# Design review: a nanobody against an ArsC family transcriptional regulator

## The starting design and its site

The starting design was a nanobody (VHH) modelled against an ArsC family transcriptional regulator from Gammaproteobacteria.

Target: MKMYGIPNCDTVRKARKFLESHDIDYEFHDFKKQGLDIDTIQTWLNKQPLDTLVNKRSTSWKQLSDEQKAALTSGSDLSVLTEMPTLIKRPVLEINASLLIGFSQAEYEELLN

Starting nanobody: QVQLVESGGGLVQAGGSLRLSCAASRRTSSLYNMAWFRQAPGKEREFVAKINFIAKKKTYGDSVKGRFTISRDNAEYLVYLQMDSLKPEDTAVYYCAANDTVRDLRRISYVAYWGQGTQVTVSS

Predicted starting complex, target first:
Amino acid sequence: MKMYGIPNCDTVRKARKFLESHDIDYEFHDFKKQGLDIDTIQTWLNKQPLDTLVNKRSTSWKQLSDEQKAALTSGSDLSVLTEMPTLIKRPVLEINASLLIGFSQAEYEELLN
Amino acid sequence: QVQLVESGGGLVQAGGSLRLSCAASRRTSSLYNMAWFRQAPGKEREFVAKINFIAKKKTYGDSVKGRFTISRDNAEYLVYLQMDSLKPEDTAVYYCAANDTVRDLRRISYVAYWGQGTQVTVSS
């Protein structure tokens, strides 16, 4: 199980607290410090749609050109996600065949079932 | 693809014990849950026990709680069902089940992989 995000983000802190309070083992990847490769992003997009992964309300999204937004939406060029990882909703929790995006108490409680 | 193979079924007298095994074709750490279900003649298939490998939690059906124990081997290829204090009502075909998604395996519709089943018969 691997969690990707930024440690100081509120949703990331909530998610980590949930896993740790239930003694669930996980690896943490700080994608701002350690970067994020395109193969990892493509693996996520095989499991979840782009609209679920990307934070279109972010300042980073508003700074994108119309061409960059179109390339992301079409899937023709995903490189901006590696260059501006703040576009990505946080955290991303990778669990075997499943991918959880953001923090939801209800979704995380399903881990216990 | 995951293949599941049950073994250890048979005939046992009431009050006896039996241990079922389920062999997985991949390490159980690559799965989310494994479970046992059972089906008596003329009845629906019912949940017996499950092990959640992420939360490290075991869950039992009410009719078997305190009598049955689910466990995993150290090599992580086998799941066991230890059945103690067996009753004639425990007579059924026992099925191993698994999934690899974040779904509650107590619901039969969330089972991704089934074994072929093993017969357990408890005589009075």
């Amino acid at each position: 199980m691997k969690m990707y995000g930024i440690p100081n983000c509120d949703t990331v802190r909530k998610a980590r607290k949930f896993l740790e309070s239930h003694d669930i083992d996980y690896e943490f990847h700080d994608f701002k410090k350690q970067g994020l490769d395109i193969d990892t992003i493509q693996t996520w997009l095989n499991k979840q749609p782009l609209d679920t992964l990307v934070n279109k309300r972010s300042t980073s999204w508003k700074q994108l050109s119309d061409e960059q937004k179109a390339a992301l939406t079409s899937g023709s060029d995903l490189s901006v996600l590696t260059e501006m990882p703040t576009l990505i909703k946080r955290p991303v929790l990778e669990i075997n065949a499943s991918l959880l995006i953001g923090f939801s108490q209800a979704e995380y409680e399903e881990l216990l079932n | 693809q995951v293949q599941l193979v049950e073994s250890g079924g048979g005939l046992v007298q009431a009050g006896g014990s039996l241990r079922l095994s389920c062999a997985a074709s991949r390490r159980t750490s690559s799965l989310y849950n494994m479970a046992w279900f059972r089906q008596a003649p003329g009845k629906e298939r019912e949940f017996v026990a499950k092990i959640n490998f992420i939360a490290k939690k075991k869950t039992y059906g009410d009719s078997v709680k305190g009598r049955f124990t689910i466990s995993r081997d150290n090599a992580e290829y086998l799941v066991y069902l230890q059945m103690d204090s067996l009753k004639p009502e425990d007579t059924a075909v026992y099925y191993c089940a698994a999934n690899d998604t974040v779904r509650d395996l107590r619901r039969i519709s969330y089972v991704a992989y089934w074994g072929q089943g093993t017969q357990v018969t408890v005589s009075s």

All structures were predicted, and effects on binding were computed from their interfaces rather than measured. Residues are numbered sequentially along each chain, not by an antibody scheme.

The nanobody sat over the end of the target's C-terminal helix and the neighbouring strand and loops. In CDR2, K50 and N52 hydrogen-bonded to the backbone of the target's last residue, N113. Binder I54 and A55 covered hydrophobic side chains nearby, and binder K56 formed a salt bridge with target D25. In CDR1, the L31 backbone bonded to target N96, while Y32 reached the helix backbone. CDR3 ran alongside target A97 and S98, held by hydrogen bonds from the backbone of binder D100 and V102.

Each trial changed the nanobody and was compared with the parent sequence, meaning the best design up to that point.

## The target's C-terminus and the surface around I95

Trial 1, S30L, was predicted to leave binding about the same. Serine and leucine both only grazed target N96, so the larger side chain apparently found little to bury itself against. The change was not kept.

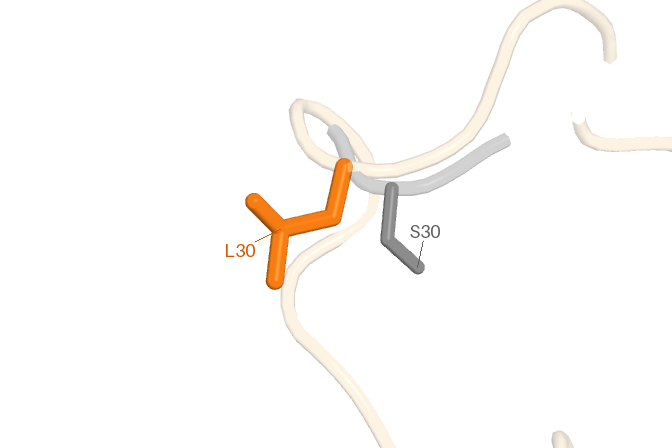
S30L is shown with the old side chain in gray and the new in orange; target residues, blue in close-ups, are too distant to appear here. Here and below, any dashes link polar atoms that lie close in one sampled model; only those that persist from model to model count as bonds in the text.

In trial 2, D104E made no appreciable difference to predicted binding and was set aside. The aspartate had rested against target N113, whereas the longer glutamate kept the charge but only brushed that residue.

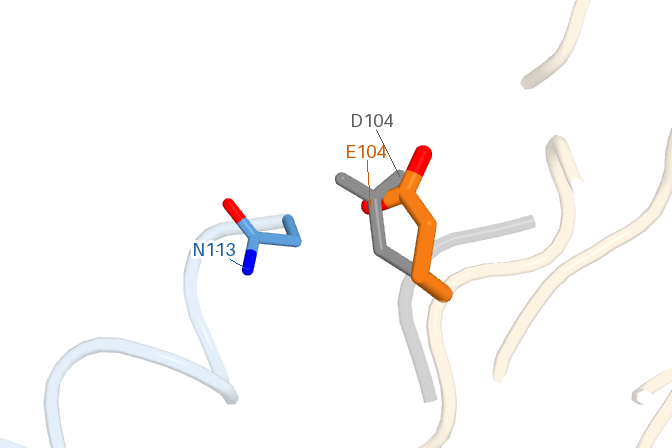
D104E is shown beside target N113.

K50T, in trial 3, was predicted to diminish binding sharply and was rejected. The lysine had donated a hydrogen bond to the backbone of target N113, and with threonine the nanobody could not be placed reliably. Threonine was probably too short to span the gap, and a positive charge may also suit the end of the target chain.

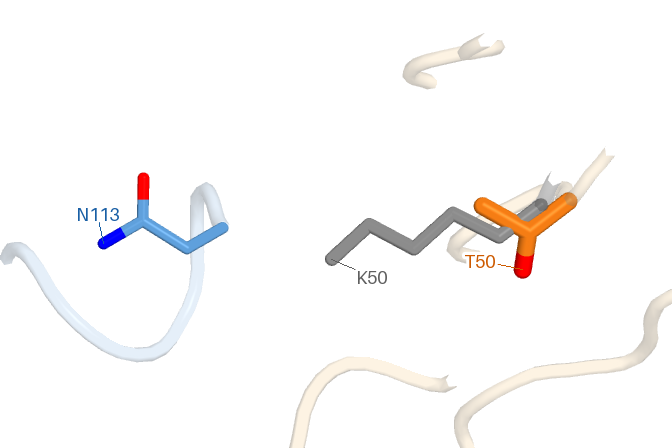
K50T is shown with target N113.

Trial 4 introduced I54L, and predicted binding held level. Leucine kept the isoleucine's contacts with target M1, I24 and I95 and also reached L111. Elsewhere, binder L31 lost its bond to target N96, binder K56 its salt bridge, and binder V102 its contact with target E110. The gain and losses may have cancelled, and isoleucine stayed.

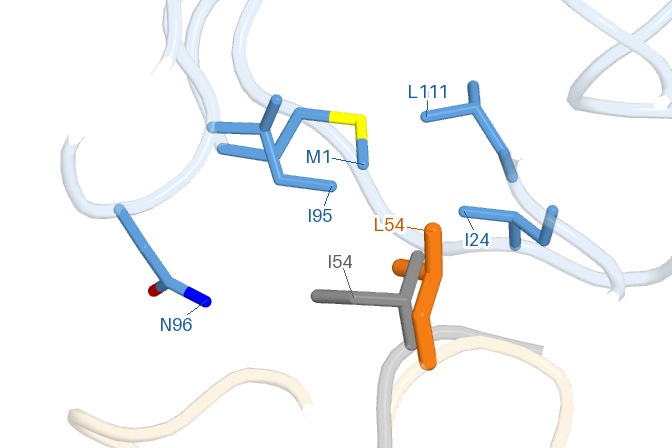
I54L is shown among target M1, I24, I95, N96 and L111.

The A55L change of trial 5 was predicted to diminish binding greatly. Alanine had fitted against target L112, but the leucine variant had no dependable placement and was dropped. The likely reason is that the space admitted a methyl group and little more.

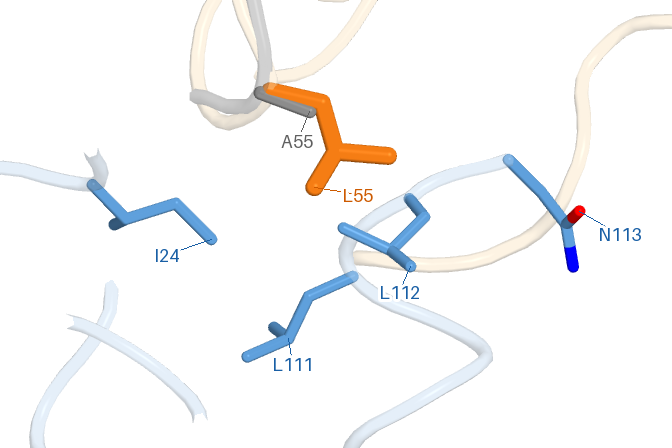
A55L is laid onto the earlier design's pose, near target I24, L111, L112 and N113.

## The N96 to S98 edge and its surroundings

With V102Q in trial 6, predicted binding was essentially unchanged. Valine had lain against target I95, S98, E110 and L111, with its backbone bonded to S98. Glutamine made a hydrogen bond to S98 and contacted E110, which suggests that a polar side chain could make up for some lost hydrophobic contact here. The parent sequence kept valine.

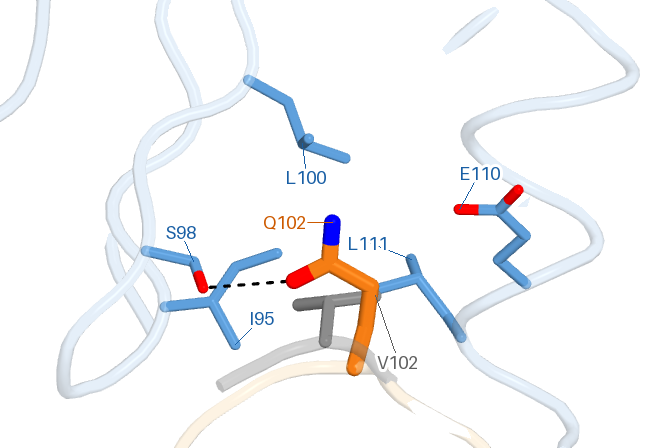
V102Q is shown with target I95, S98, L100, E110 and L111.

Trial 7 combined K57H and D100V, a pair predicted to diminish binding severely. Binder K57 had only skimmed target L112, while binder D100 had shared a backbone hydrogen bond with target A97. The variant gave no trustworthy complex and was discarded. A new side chain can disturb a backbone bond by reshaping its loop, but neither change was tested alone.

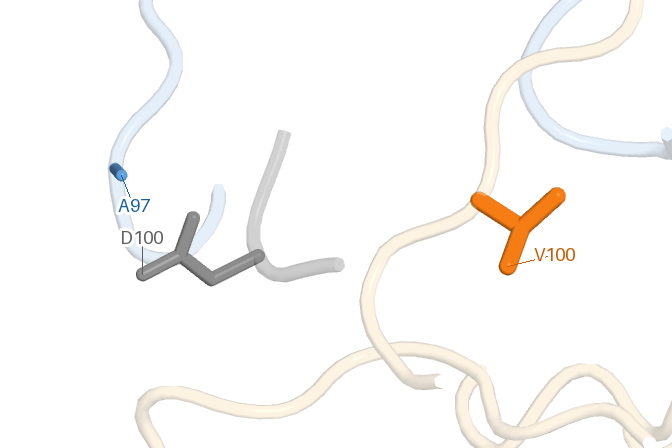
D100V is overlaid on the earlier design's pose beside target A97.

Together, S30D and T101E in trial 8 were predicted to boost binding, and both entered the parent sequence. Before and after, binder position 30 made only marginal contact with target N96, as did position 101 with target A97 and S98. Both changes added negative charge, but the contacts did not explain the gain or show which mattered.

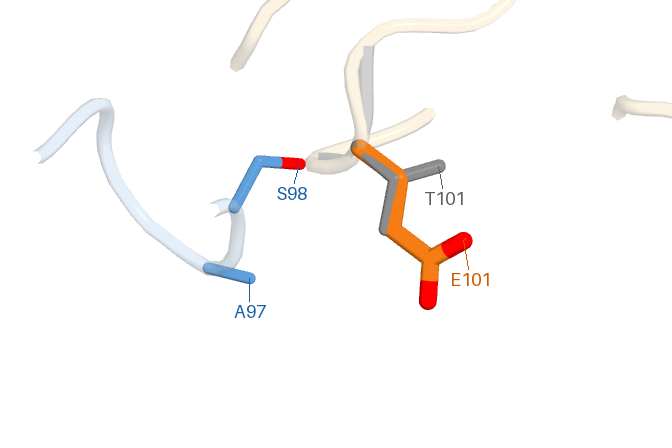
T101E is shown next to target A97 and S98.

## CDR1 and CDR2 around the helix end

In trial 9, N52R was predicted to diminish binding heavily and was not adopted. Asparagine had nestled against target N113 and hydrogen-bonded to the backbone of L111 and N113. With arginine, the nanobody's position became uncertain. Arginine also donates hydrogen bonds, but was probably too long for this close approach.

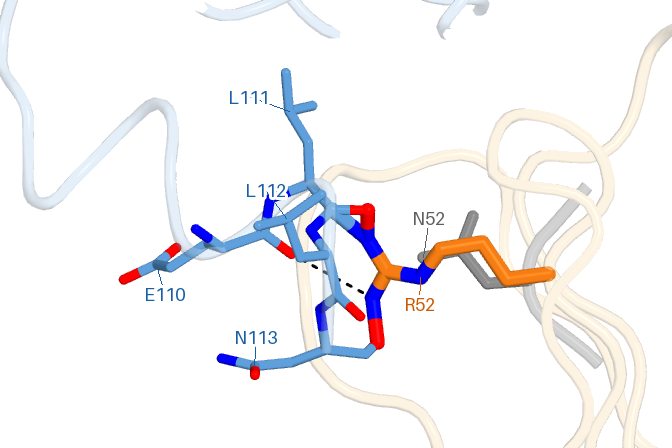
N52R is shown with target E110, L111, L112 and N113.

L31D, the change in trial 10, was predicted to diminish binding, so leucine stayed. In this parent sequence the leucine scarcely met target N96. Aspartate made fuller contact there, but binder Y32 lost its hydrogen bond to the backbone of target L111. A second acid beside binder D30 may have shifted CDR1.

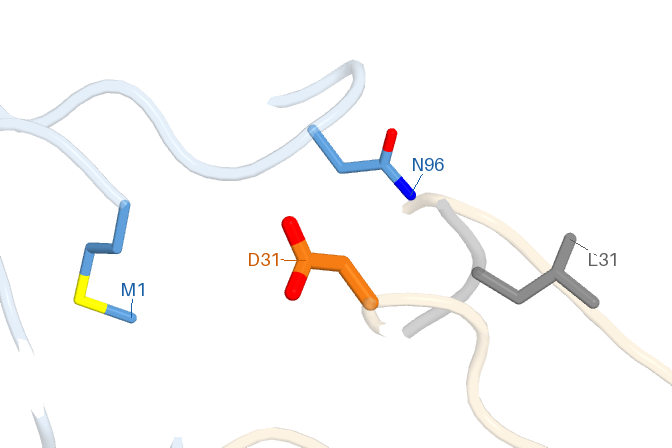
L31D is shown near target M1 and N96.

Trial 11 paired Y32F with N52D and was predicted to diminish binding by a wide margin. The tyrosine had bonded to the backbone of target E110 and L111, and the asparagine to that of L111 and N113. No convincing arrangement emerged for the variant, which was dropped. Both changes removed hydrogen-bond donors, and aspartate may have been repelled by backbone carbonyls, though their separate effects remained unknown.

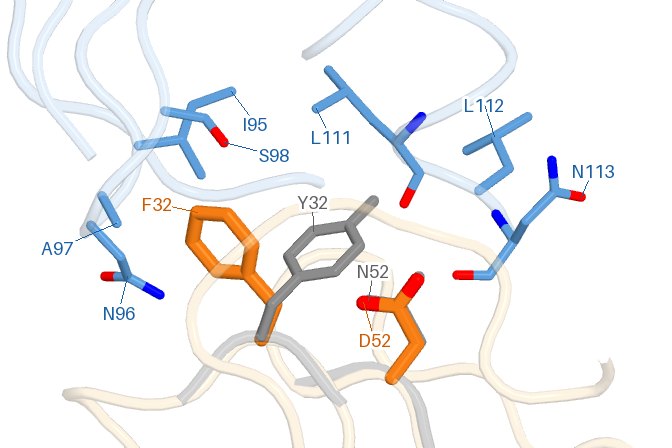
Y32F and N52D are laid onto the earlier design's pose, with target I95 to S98 and L111 to N113.

Predicted binding was greatly diminished by K56W in trial 12. Lysine had paired with target D25, whereas the tryptophan variant could not be positioned with confidence. Loss of the salt bridge, the bulk of the ring, or both could account for this. Lysine was retained.

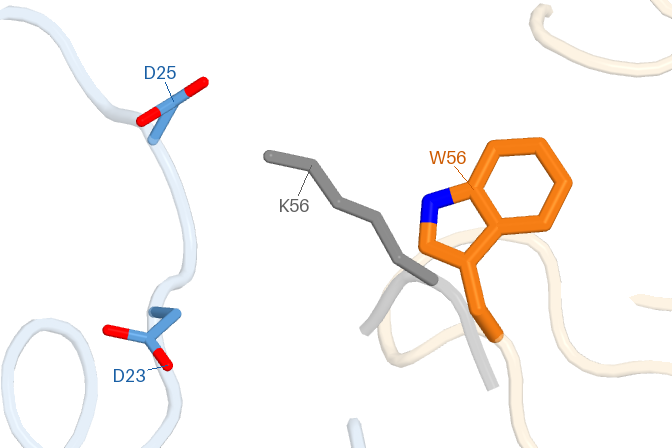
K56W is shown beside target D23 and D25.

D30W and N33D, made together in trial 13, were predicted to diminish binding steeply, and neither was kept. Binder D30 had been at the fringe of target N96, and binder N33 at the fringe of target N113. Such light contacts did not explain why the variant lacked a reliable pose, or which change was responsible.

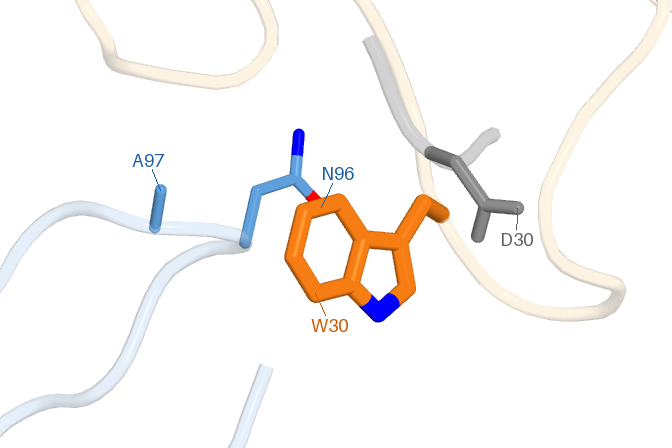
D30W is shown with target N96 and A97.

## CDR3 and the rim of the site

Trial 14, D104S, was predicted to diminish binding and was not carried forward. Serine hardly reached target N113, against which aspartate had rested. Glutamate had loosened the same contact without penalty in an earlier parent sequence, so negative charge may have mattered more than close fit.

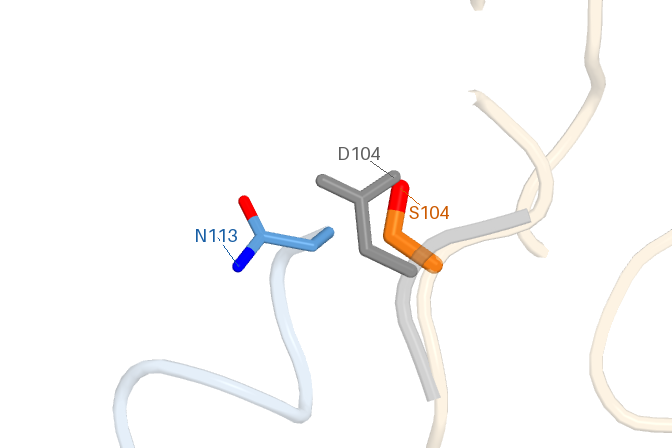
D104S is shown next to target N113.

In trial 15, R103G was predicted to boost binding and joined the parent sequence. Neither residue held a steady contact with the target, but binder E101 now settled against target A97. Glycine's backbone freedom, or the removal of a bulky positive side chain, may have let CDR3 lie closer.

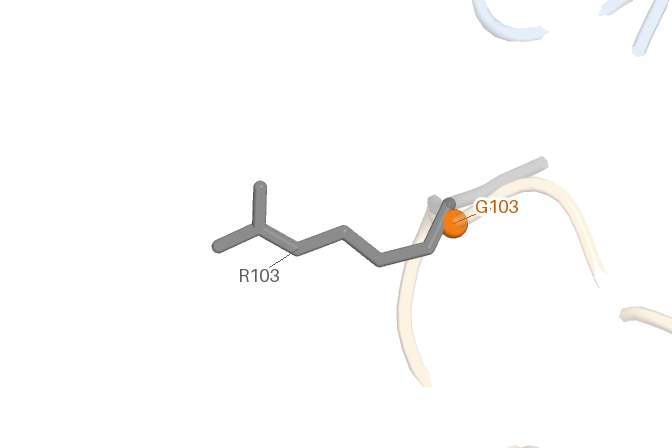
R103G is shown with no target residue near enough to draw.

E101L had a neutral predicted effect in trial 16. Glutamate had contacted target A97, and leucine extended that contact to S98. The tie suggested that this position did not require a negative charge, at least in this parent sequence. Glutamate remained.

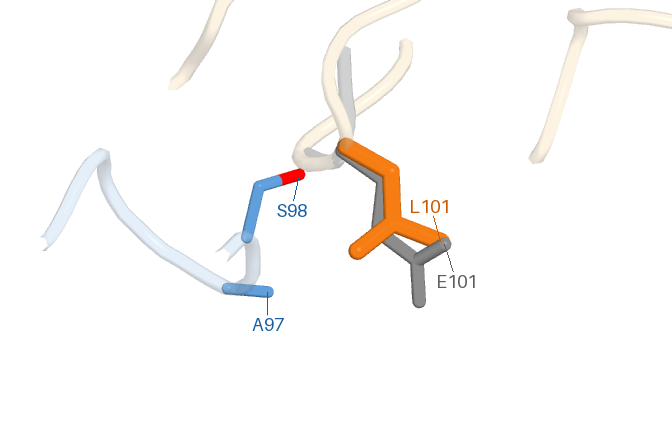
E101L is shown alongside target A97 and S98.

## Positions facing target L111 and L112

Trial 17 made the change Y32N, which was predicted to boost binding and was carried forward. Tyrosine had leaned on target L111 and bonded to the backbone of E110 and L111. Asparagine instead hydrogen-bonded to target N96, and binder N52 lost its packing against target N113 while keeping its hydrogen bonds. A compact polar side chain may have fitted better beside the target loop than the ring did against the helix.

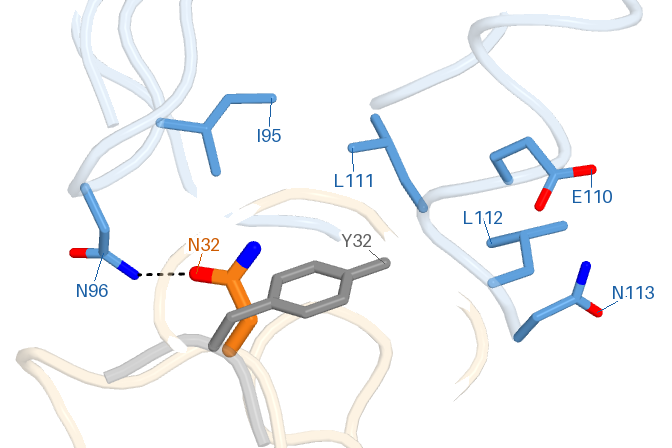
Y32N is shown with target I95, N96 and E110 to N113.

K57F, in trial 18, was predicted to diminish binding strongly and was rejected. Phenylalanine pressed against target L112, which lysine had only skimmed. That seemingly favorable hydrophobic contact did not explain the loss. The lysine's charge or its influence on CDR2 may have mattered, which would also fit trial 7.

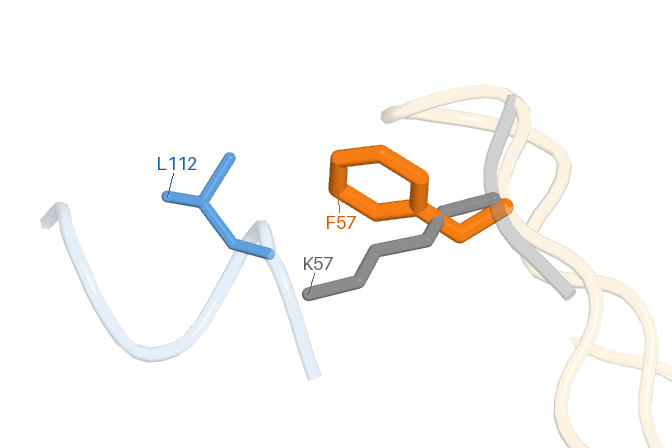
K57F is shown beside target L112.

## The whole interface

The best design came from trial 17 and carried S30D, Y32N, T101E and R103G. Together these changes were predicted to boost binding greatly over the start, although confidence in the modelled interface was only moderate.

Final nanobody: QVQLVESGGGLVQAGGSLRLSCAASRRTSDLNNMAWFRQAPGKEREFVAKINFIAKKKTYGDSVKGRFTISRDNAEYLVYLQMDSLKPEDTAVYYCAANDEVGDLRRISYVAYWGQGTQVTVSS

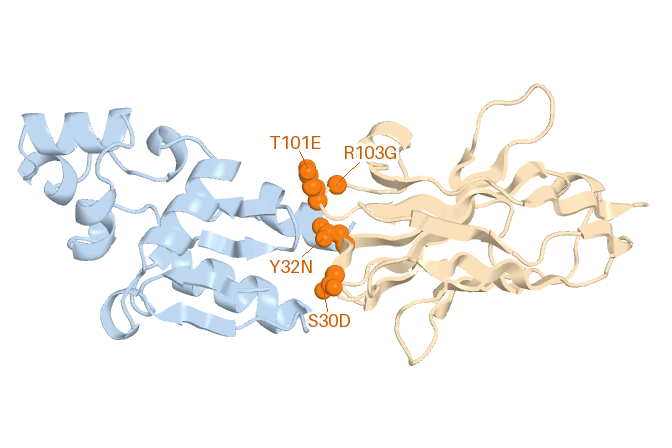
The final complex is shown with the target in pale blue, the nanobody in pale orange, and side chains that differ from the start as orange spheres.

The predictions favored a binder anchored through CDR2. That meant a long positive donor at K50 and a compact neutral donor at N52 for the target's terminal backbone, and a branched hydrophobic residue at 54 for target M1, I24 and I95. It also meant a small side chain at 55 against target L112, a positive one at 56 opposite target D25, and lysine at 57.

Along target N96 to S98, the predictions favored asparagine at binder position 32 and backbone hydrogen bonds from binder L31, D100 and V102. They also preferred glycine at binder position 103 and an acid at 104, while binder D30 and E101 were supported only as a pair. Binder positions 101 and 102 each tolerated both a polar and a hydrophobic side chain.

The changes to avoid, by these predictions, were shortening binder K50, adding bulk at 52 or 55, putting aromatic rings at 56 or 57, placing an acid at 31, and removing the acid at 104. Added contact alone was a poor guide to predicted binding against this target.